Client: The target is a SET domain-containing protein-lysine N-methyltransferase: MYRIEDQVYAKETGHYGKSLFAKKSFKKDELVFVAFGPIVNQATKYTIPIDYQLKIDPTRPEGNLCKYICHSCEPNLGIRERTLFVAFKDIEKDEEVTVDYAMLGYEYGNELSGEERICHCGRESCRGKLGCYKELLQNLREKYRGYISDYLLKI

My starting nanobody is: QVQLVESGGGLVQPGGSLRLSCAASGFTSDNYVLGWFRQDPGKEREFVAALHWKSGVTAYADSVKGRFTISRDNAKNTLYLQMNNPKPEDTAVYYCARTIYNPHRGARLKPDYWGQGTQVTVSS

How does it sit?

Consultant: All the structures and binding effects here are computed, not measured, and numbering is sequential along each chain rather than by an antibody scheme. CDR3 reaches the target's His15, Tyr16, Lys45, Tyr68 to His71, Glu115 and His120. CDR1 and CDR2 lie along the target's cysteine-rich stretch from Ile118 to Lys129, and framework Phe47 rests on target Glu115.

Client: Does mutating the binder's serine 55 to glutamate improve or spoil binding?

Consultant: It is predicted to spoil it badly. This CDR2 serine only grazes target Arg127 and Gly128, and the variant has no reliable pose. Despite the nearby arginine, a longer, charged side chain may not fit.

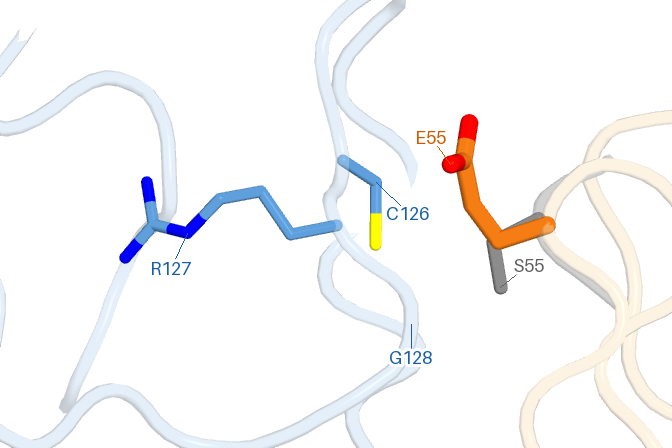
Serine 55 to glutamate near target Arg127 and Gly128, with the old side chain gray, the new one orange and target residues blue. In every panel, a dashed line is a polar contact in that particular model; the discussion ignores those that don't recur across predictions.

Client: Is leucine 109 to tyrosine an upgrade?

Consultant: No, a large predicted downgrade. CDR3's Leu109 lies against target Glu115 and hydrogen-bonds to it through its backbone. Tyrosine gives no dependable pose, perhaps because its ring is too bulky.

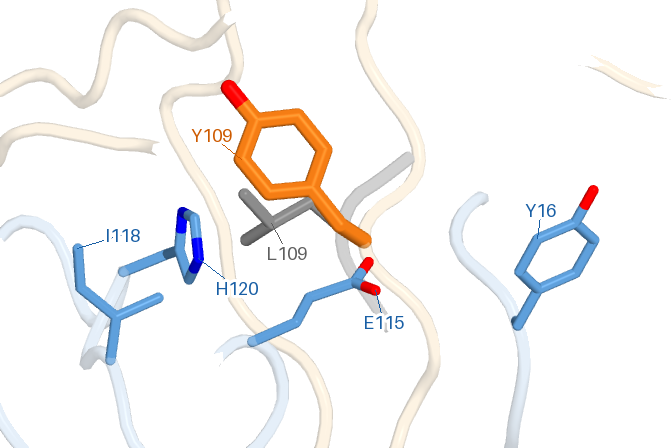
Leucine 109 to tyrosine, with target Glu115 and Ile118.

Client: How does binding shift with glycine 106 to leucine?

Consultant: Downward, in the prediction. Gly106 in CDR3 makes a backbone hydrogen bond to target Lys45, and the variant cannot be placed with confidence. The loop may need glycine's smallness or flexibility.

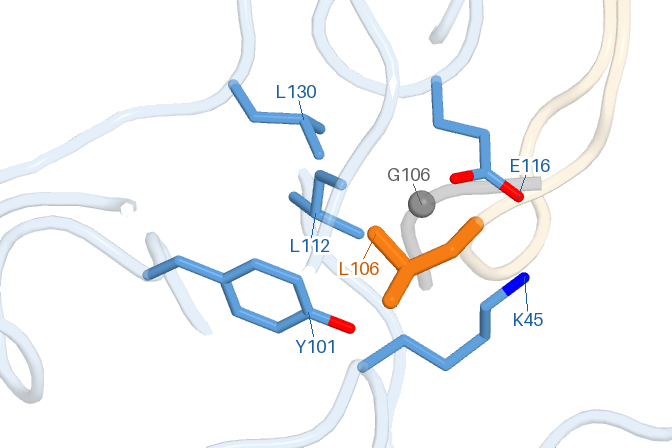
Glycine 106 to leucine, with target Lys45 and Leu112.

Client: Is valine 57 to isoleucine likely to hurt the interaction?

Consultant: Yes, it is expected to hurt severely. CDR2's Val57 rests on target Gly128 and Lys129, while isoleucine leaves the pose uncertain. The contacts don't explain why so modest a mutation costs so much.

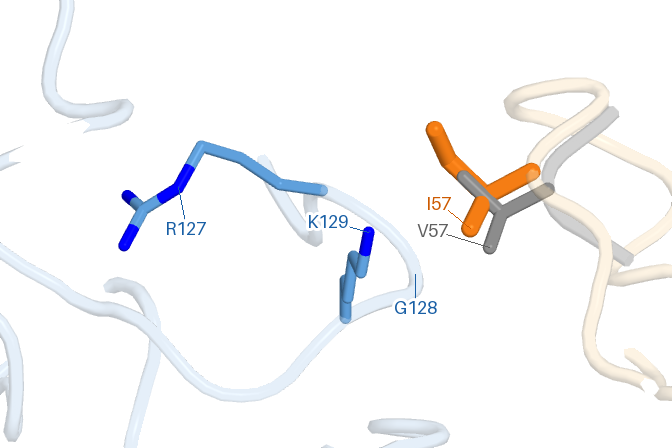
Valine 57 to isoleucine, with target Gly128 and Lys129.

Client: Does glycine 106 to asparagine with leucine 109 to threonine gain or lose affinity?

Consultant: It loses predicted affinity. With no trustworthy pose, the original bonds to target Lys45 and Glu115 cannot be confirmed, and either mutation could be responsible.

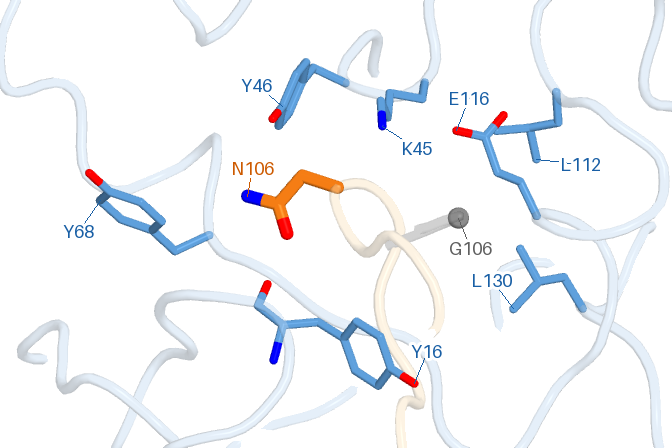
Glycine 106 to asparagine, laid onto the earlier design's pose, near target Lys45 and Tyr46.

Client: Is binding lower or higher after valine 57 to phenylalanine plus leucine 109 to isoleucine?

Consultant: Essentially the same, as modelled. Phe57 keeps valine's contacts and also reaches target Arg117 and Ile118, while Ile109 holds Glu115 as leucine does. Binder Ser55 engages target Arg127, but binder Lys110 loses its bond to Tyr16. Size alone therefore seems not to explain isoleucine's result at 57. The starting sequence remains the working design.

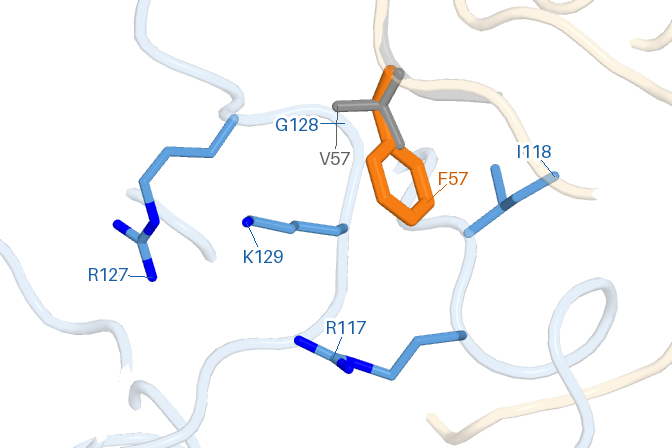
Valine 57 to phenylalanine, with target Arg117, Ile118, Gly128 and Lys129.

Client: Does asparagine 31 to tyrosine with histidine 104 to methionine improve or spoil binding?

Consultant: It is predicted to do neither, so it isn't kept. In CDR1, Tyr31 gives up asparagine's hydrogen bond to the target's Gly122 backbone and only brushes the surface. In CDR3, Met104 retains the bond to target His71, which runs between backbones and so needs no particular side chain.

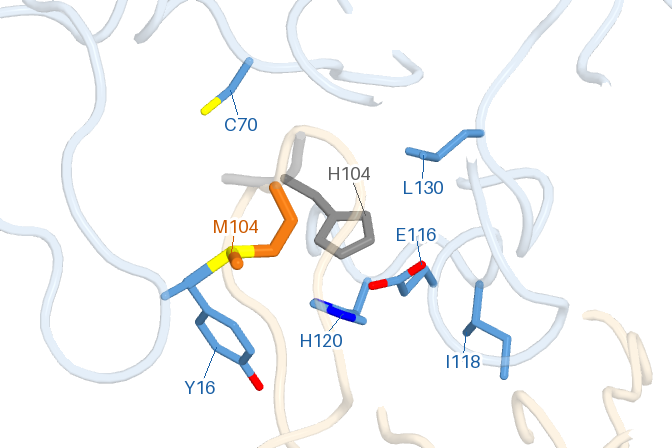
Histidine 104 to methionine, with target Tyr16, Cys70 and His120.

Client: Is proline 103 to arginine an upgrade?

Consultant: Yes, a large predicted upgrade, and it becomes the working design. Proline hardly meets target Tyr16, whereas arginine lies against it and forms a salt bridge with target Glu96. CDR3 neighbors Ile100, Tyr101 and His104 gain packing on the target's His15, His120 and Tyr16, respectively. The charge pairing and a better-seated loop probably both contribute.

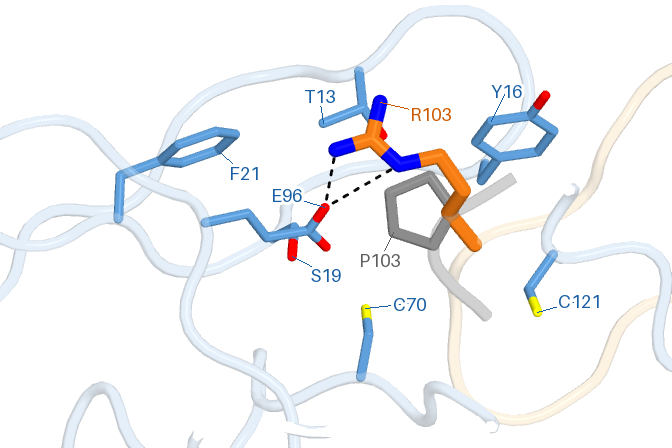
Proline 103 to arginine, with target Tyr16 and Glu96.

Client: How does binding shift with asparagine 102 to glycine?

Consultant: Upward, by the prediction, so this mutation carries forward too. Asparagine touches target Tyr16 and bonds to the backbone of Ile118 and His120; glycine keeps only backbone bonding to His120. Binder Val33 and Tyr101 slip off His120, but Arg103 now packs against target Glu96 and bonds to the Cys121 backbone, and His104 pairs backbones with target His71. Glycine may let its neighbors settle better.

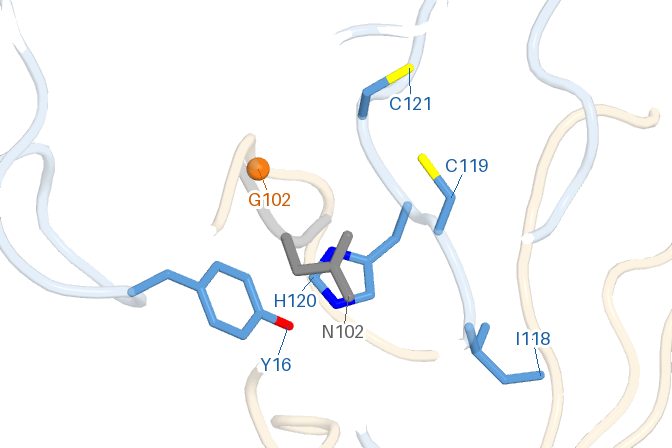
Asparagine 102 to glycine, with target Tyr16, Ile118 and His120.

Client: Is glycine 106 to lysine with alanine 107 to tyrosine likely to hurt?

Consultant: Yes, the prediction is much weaker binding. Lys106 touches target Lys45 without glycine's hydrogen bond, bringing like charges together. Tyr107 stays on target Tyr16 but loses alanine's backbone bond to Glu116. Binder Arg103 and Arg105 also lose their bonds to Cys121 and Tyr68, suggesting the added bulk displaces the loop.

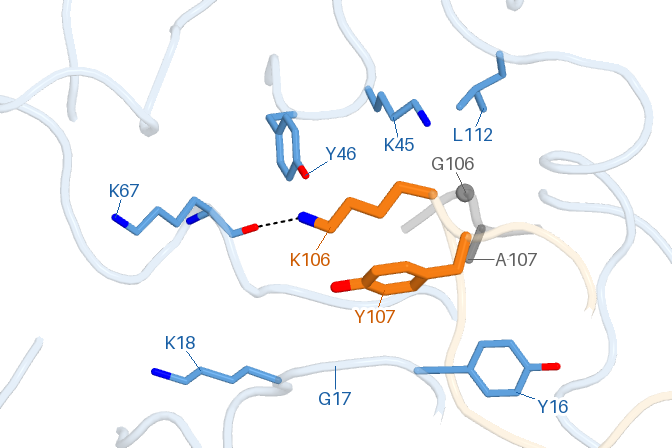
Glycine 106 to lysine and alanine 107 to tyrosine, with target Tyr16 and Lys45.

Client: Does alanine 59 to leucine with arginine 105 to lysine gain or lose affinity against the working design?

Consultant: It loses a great deal of predicted affinity. CDR3's Arg105 bonds to the backbone of target Lys18, Lys67 and Tyr68. Lysine keeps only the Tyr68 bond and leaves Ile69 and Cys70, plausibly because it lacks arginine's broad hydrogen-bonding head. In CDR2, Leu59 stays on target Ile118 but trades Gly114 for Arg117 and Lys129. The two effects can't be separated.

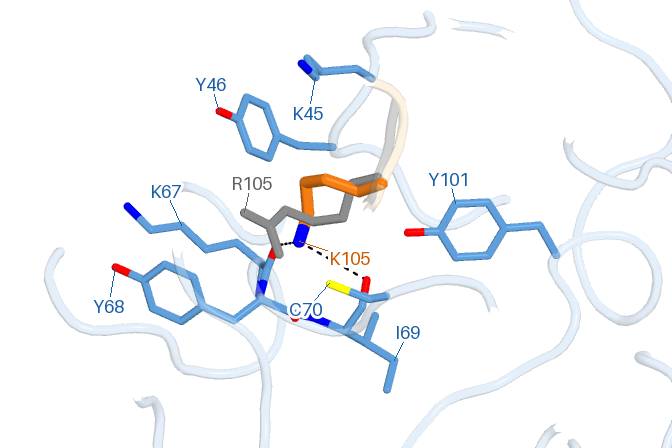
Arginine 105 to lysine, with target Lys67, Tyr68, Ile69 and Cys70.

Client: Is binding lower or higher after histidine 52 to tyrosine?

Consultant: Lower, as computed. Tyrosine keeps this CDR2 histidine's packing on target Cys126 and Gly128 and adds Arg127, so the contacts don't account for the drop.

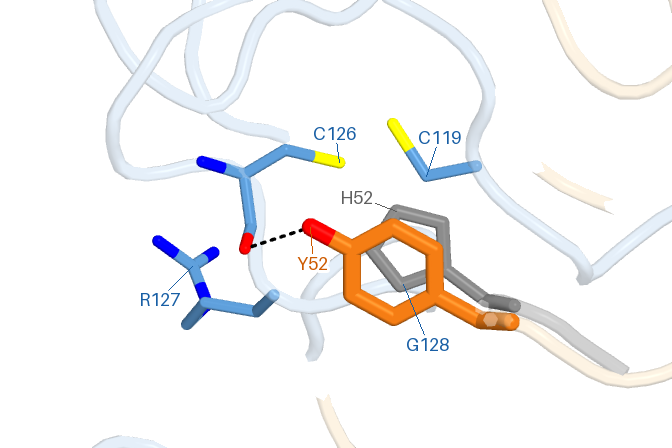
Histidine 52 to tyrosine, with target Cys126, Arg127 and Gly128.

Client: Does the binder's tyrosine 101 to isoleucine with arginine 108 to lysine improve or spoil binding?

Consultant: It is predicted to improve it, and both join the working design. Tyrosine rests on target Gly122, which isoleucine merely skims. Lys108 touches target Glu116 as well as arginine's partner Glu115, a suitably acidic setting. Binder Ser55 gains packing on target Arg127, while Ala107 loses its bond to Glu116. Neither mutation can be credited alone.

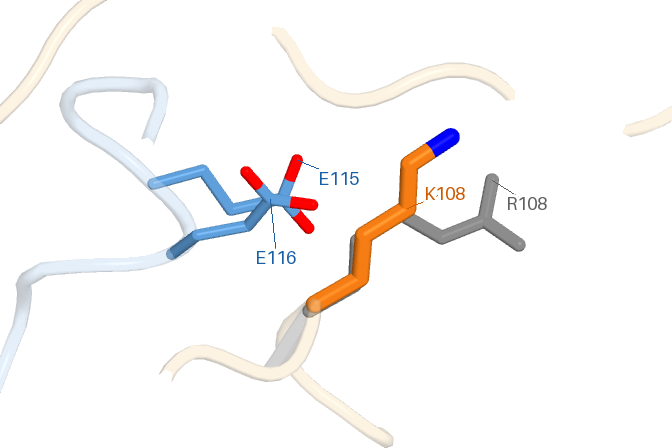
Arginine 108 to lysine, with target Glu115 and Glu116.

Client: Is valine 57 to isoleucine with leucine 109 to histidine an upgrade?

Consultant: No, a steep predicted downgrade, with no reliable pose. Val57 normally covers target Gly128 and Lys129, and Leu109 covers Glu115 and Ile118. Isoleucine at 57 already fares badly alone, so histidine's share is unclear.

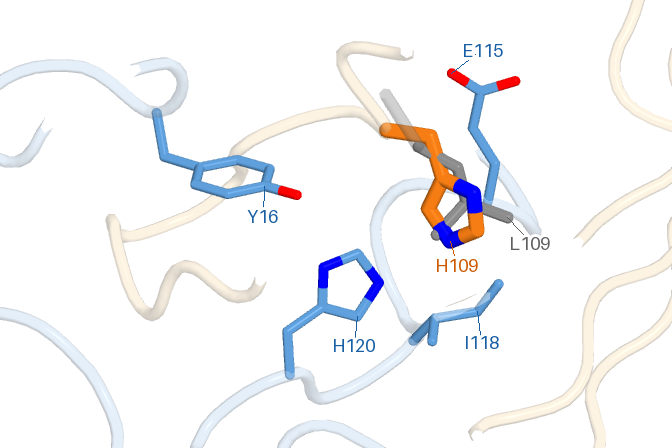
Leucine 109 to histidine, with target Glu115 and Ile118.

Client: How does binding shift with lysine 108 to histidine?

Consultant: It hardly shifts in the prediction, so lysine stays. Histidine touches the same target glutamates and adds a hydrogen bond to Glu115, but binder Lys110 loses its bond to target Tyr16. A full positive charge seems dispensable here.

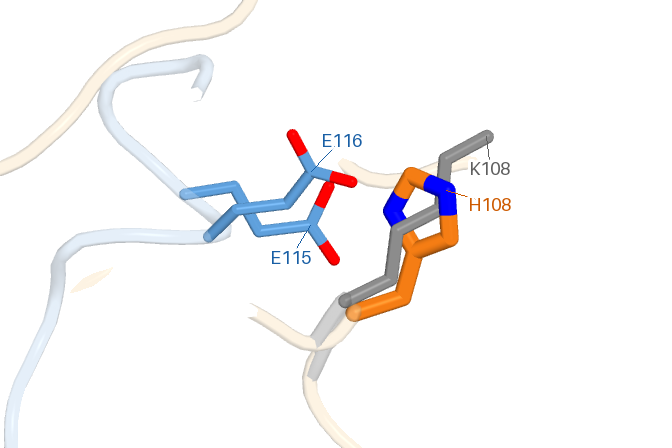
Lysine 108 to histidine, with target Glu115 and Glu116.

Client: Is alanine 59 to isoleucine likely to hurt?

Consultant: Yes, it is expected to. Isoleucine meets target Gly114 and Ile118 just as alanine does, but binder Ser55 loses its bond to the target's Arg127 backbone. The bulk may nudge CDR2 out of position.

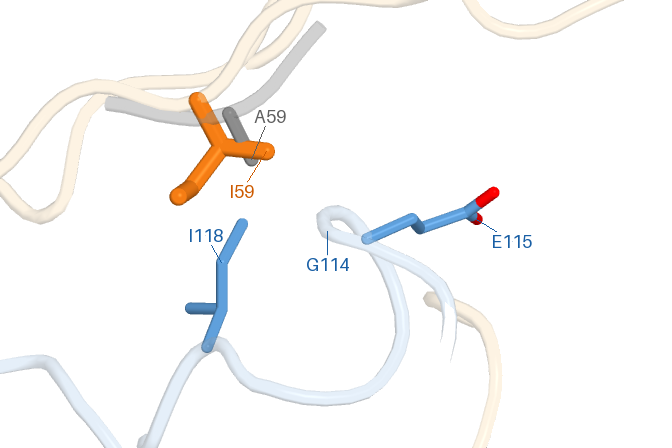
Alanine 59 to isoleucine, with target Gly114 and Ile118.

Client: Does isoleucine 101 to leucine gain or lose affinity?

Consultant: Neither; predicted affinity is about conserved, and isoleucine stays. Leucine packs against target His120, which isoleucine only skims, while binder Lys110 loses its bond to target Tyr16. The changes may offset each other.

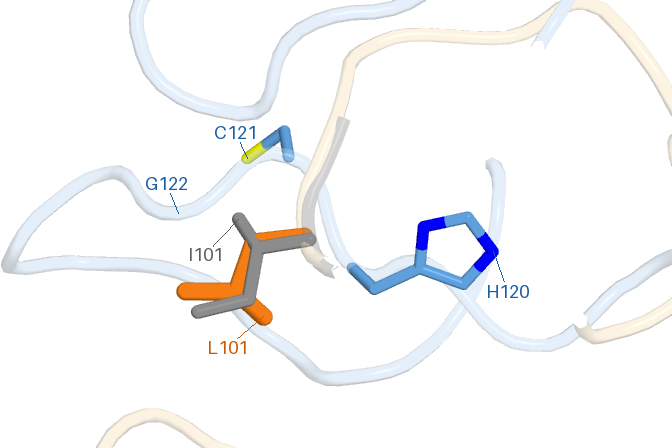
Isoleucine 101 to leucine, with target His120, Cys121 and Gly122.

Client: Is binding lower or higher after glycine 102 to proline plus arginine 105 to lysine?

Consultant: Much lower, as predicted, and the pose is uncertain. Proline stiffens the loop and lacks a backbone NH, which could disrupt glycine's bonding to target His120. Lysine may again fall short of arginine's network around target Tyr68. Either could be responsible.

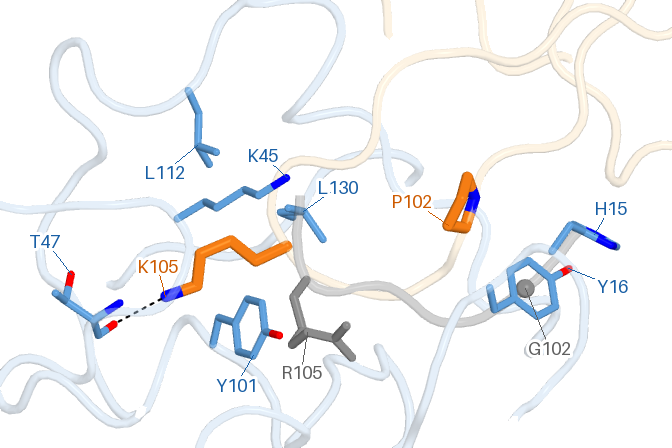
Arginine 105 to lysine and glycine 102 to proline, with target His15, Tyr16 and Lys45.

Client: Which design is best overall?

Consultant: The one carrying tyrosine 101 to isoleucine, asparagine 102 to glycine, proline 103 to arginine and arginine 108 to lysine. It has a confidently modelled interface and is predicted to bind far better than the start: QVQLVESGGGLVQPGGSLRLSCAASGFTSDNYVLGWFRQDPGKEREFVAALHWKSGVTAYADSVKGRFTISRDNAKNTLYLQMNNPKPEDTAVYYCARTIIGRHRGAKLKPDYWGQGTQVTVSS

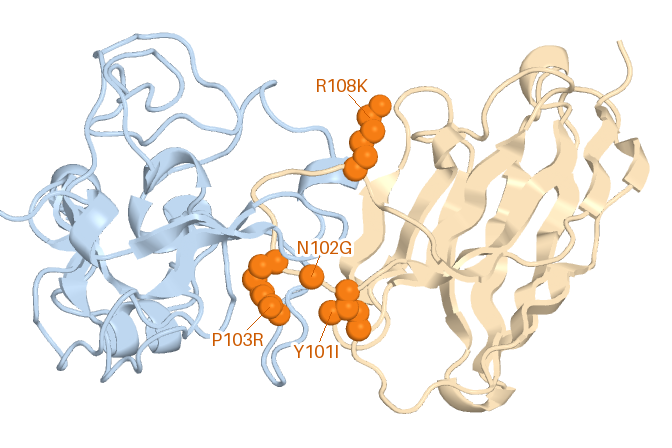
The final complex, with the target pale blue, the binder pale orange and side chains that differ from the start as orange spheres.

Client: What does this target want from a binder?

Consultant: The predictions favor a CDR3 with arginine at 103 to pair with target Glu96, beside a flexible glycine at 102 bonding to His120. They support keeping Arg105 against the target's backbone around Tyr68, though its replacement is only seen alongside other mutations. Gly106 suits the approach to target Lys45, an aliphatic residue at 109 suits Glu115 and Ile118, and Lys110 holds target His15 and Tyr16. Positions 101 and 108 are more forgiving, accepting isoleucine or leucine, and lysine or histidine, respectively.

Along the target's cysteine-rich stretch, the predictions favor retaining the binder's compact His52, Ser55, Val57 and Ala59. They argue against tyrosine at 52 or 109, glutamate at 55, isoleucine at 57 and added bulk at 59 or 106. Extra contact alone does not reliably improve predicted binding.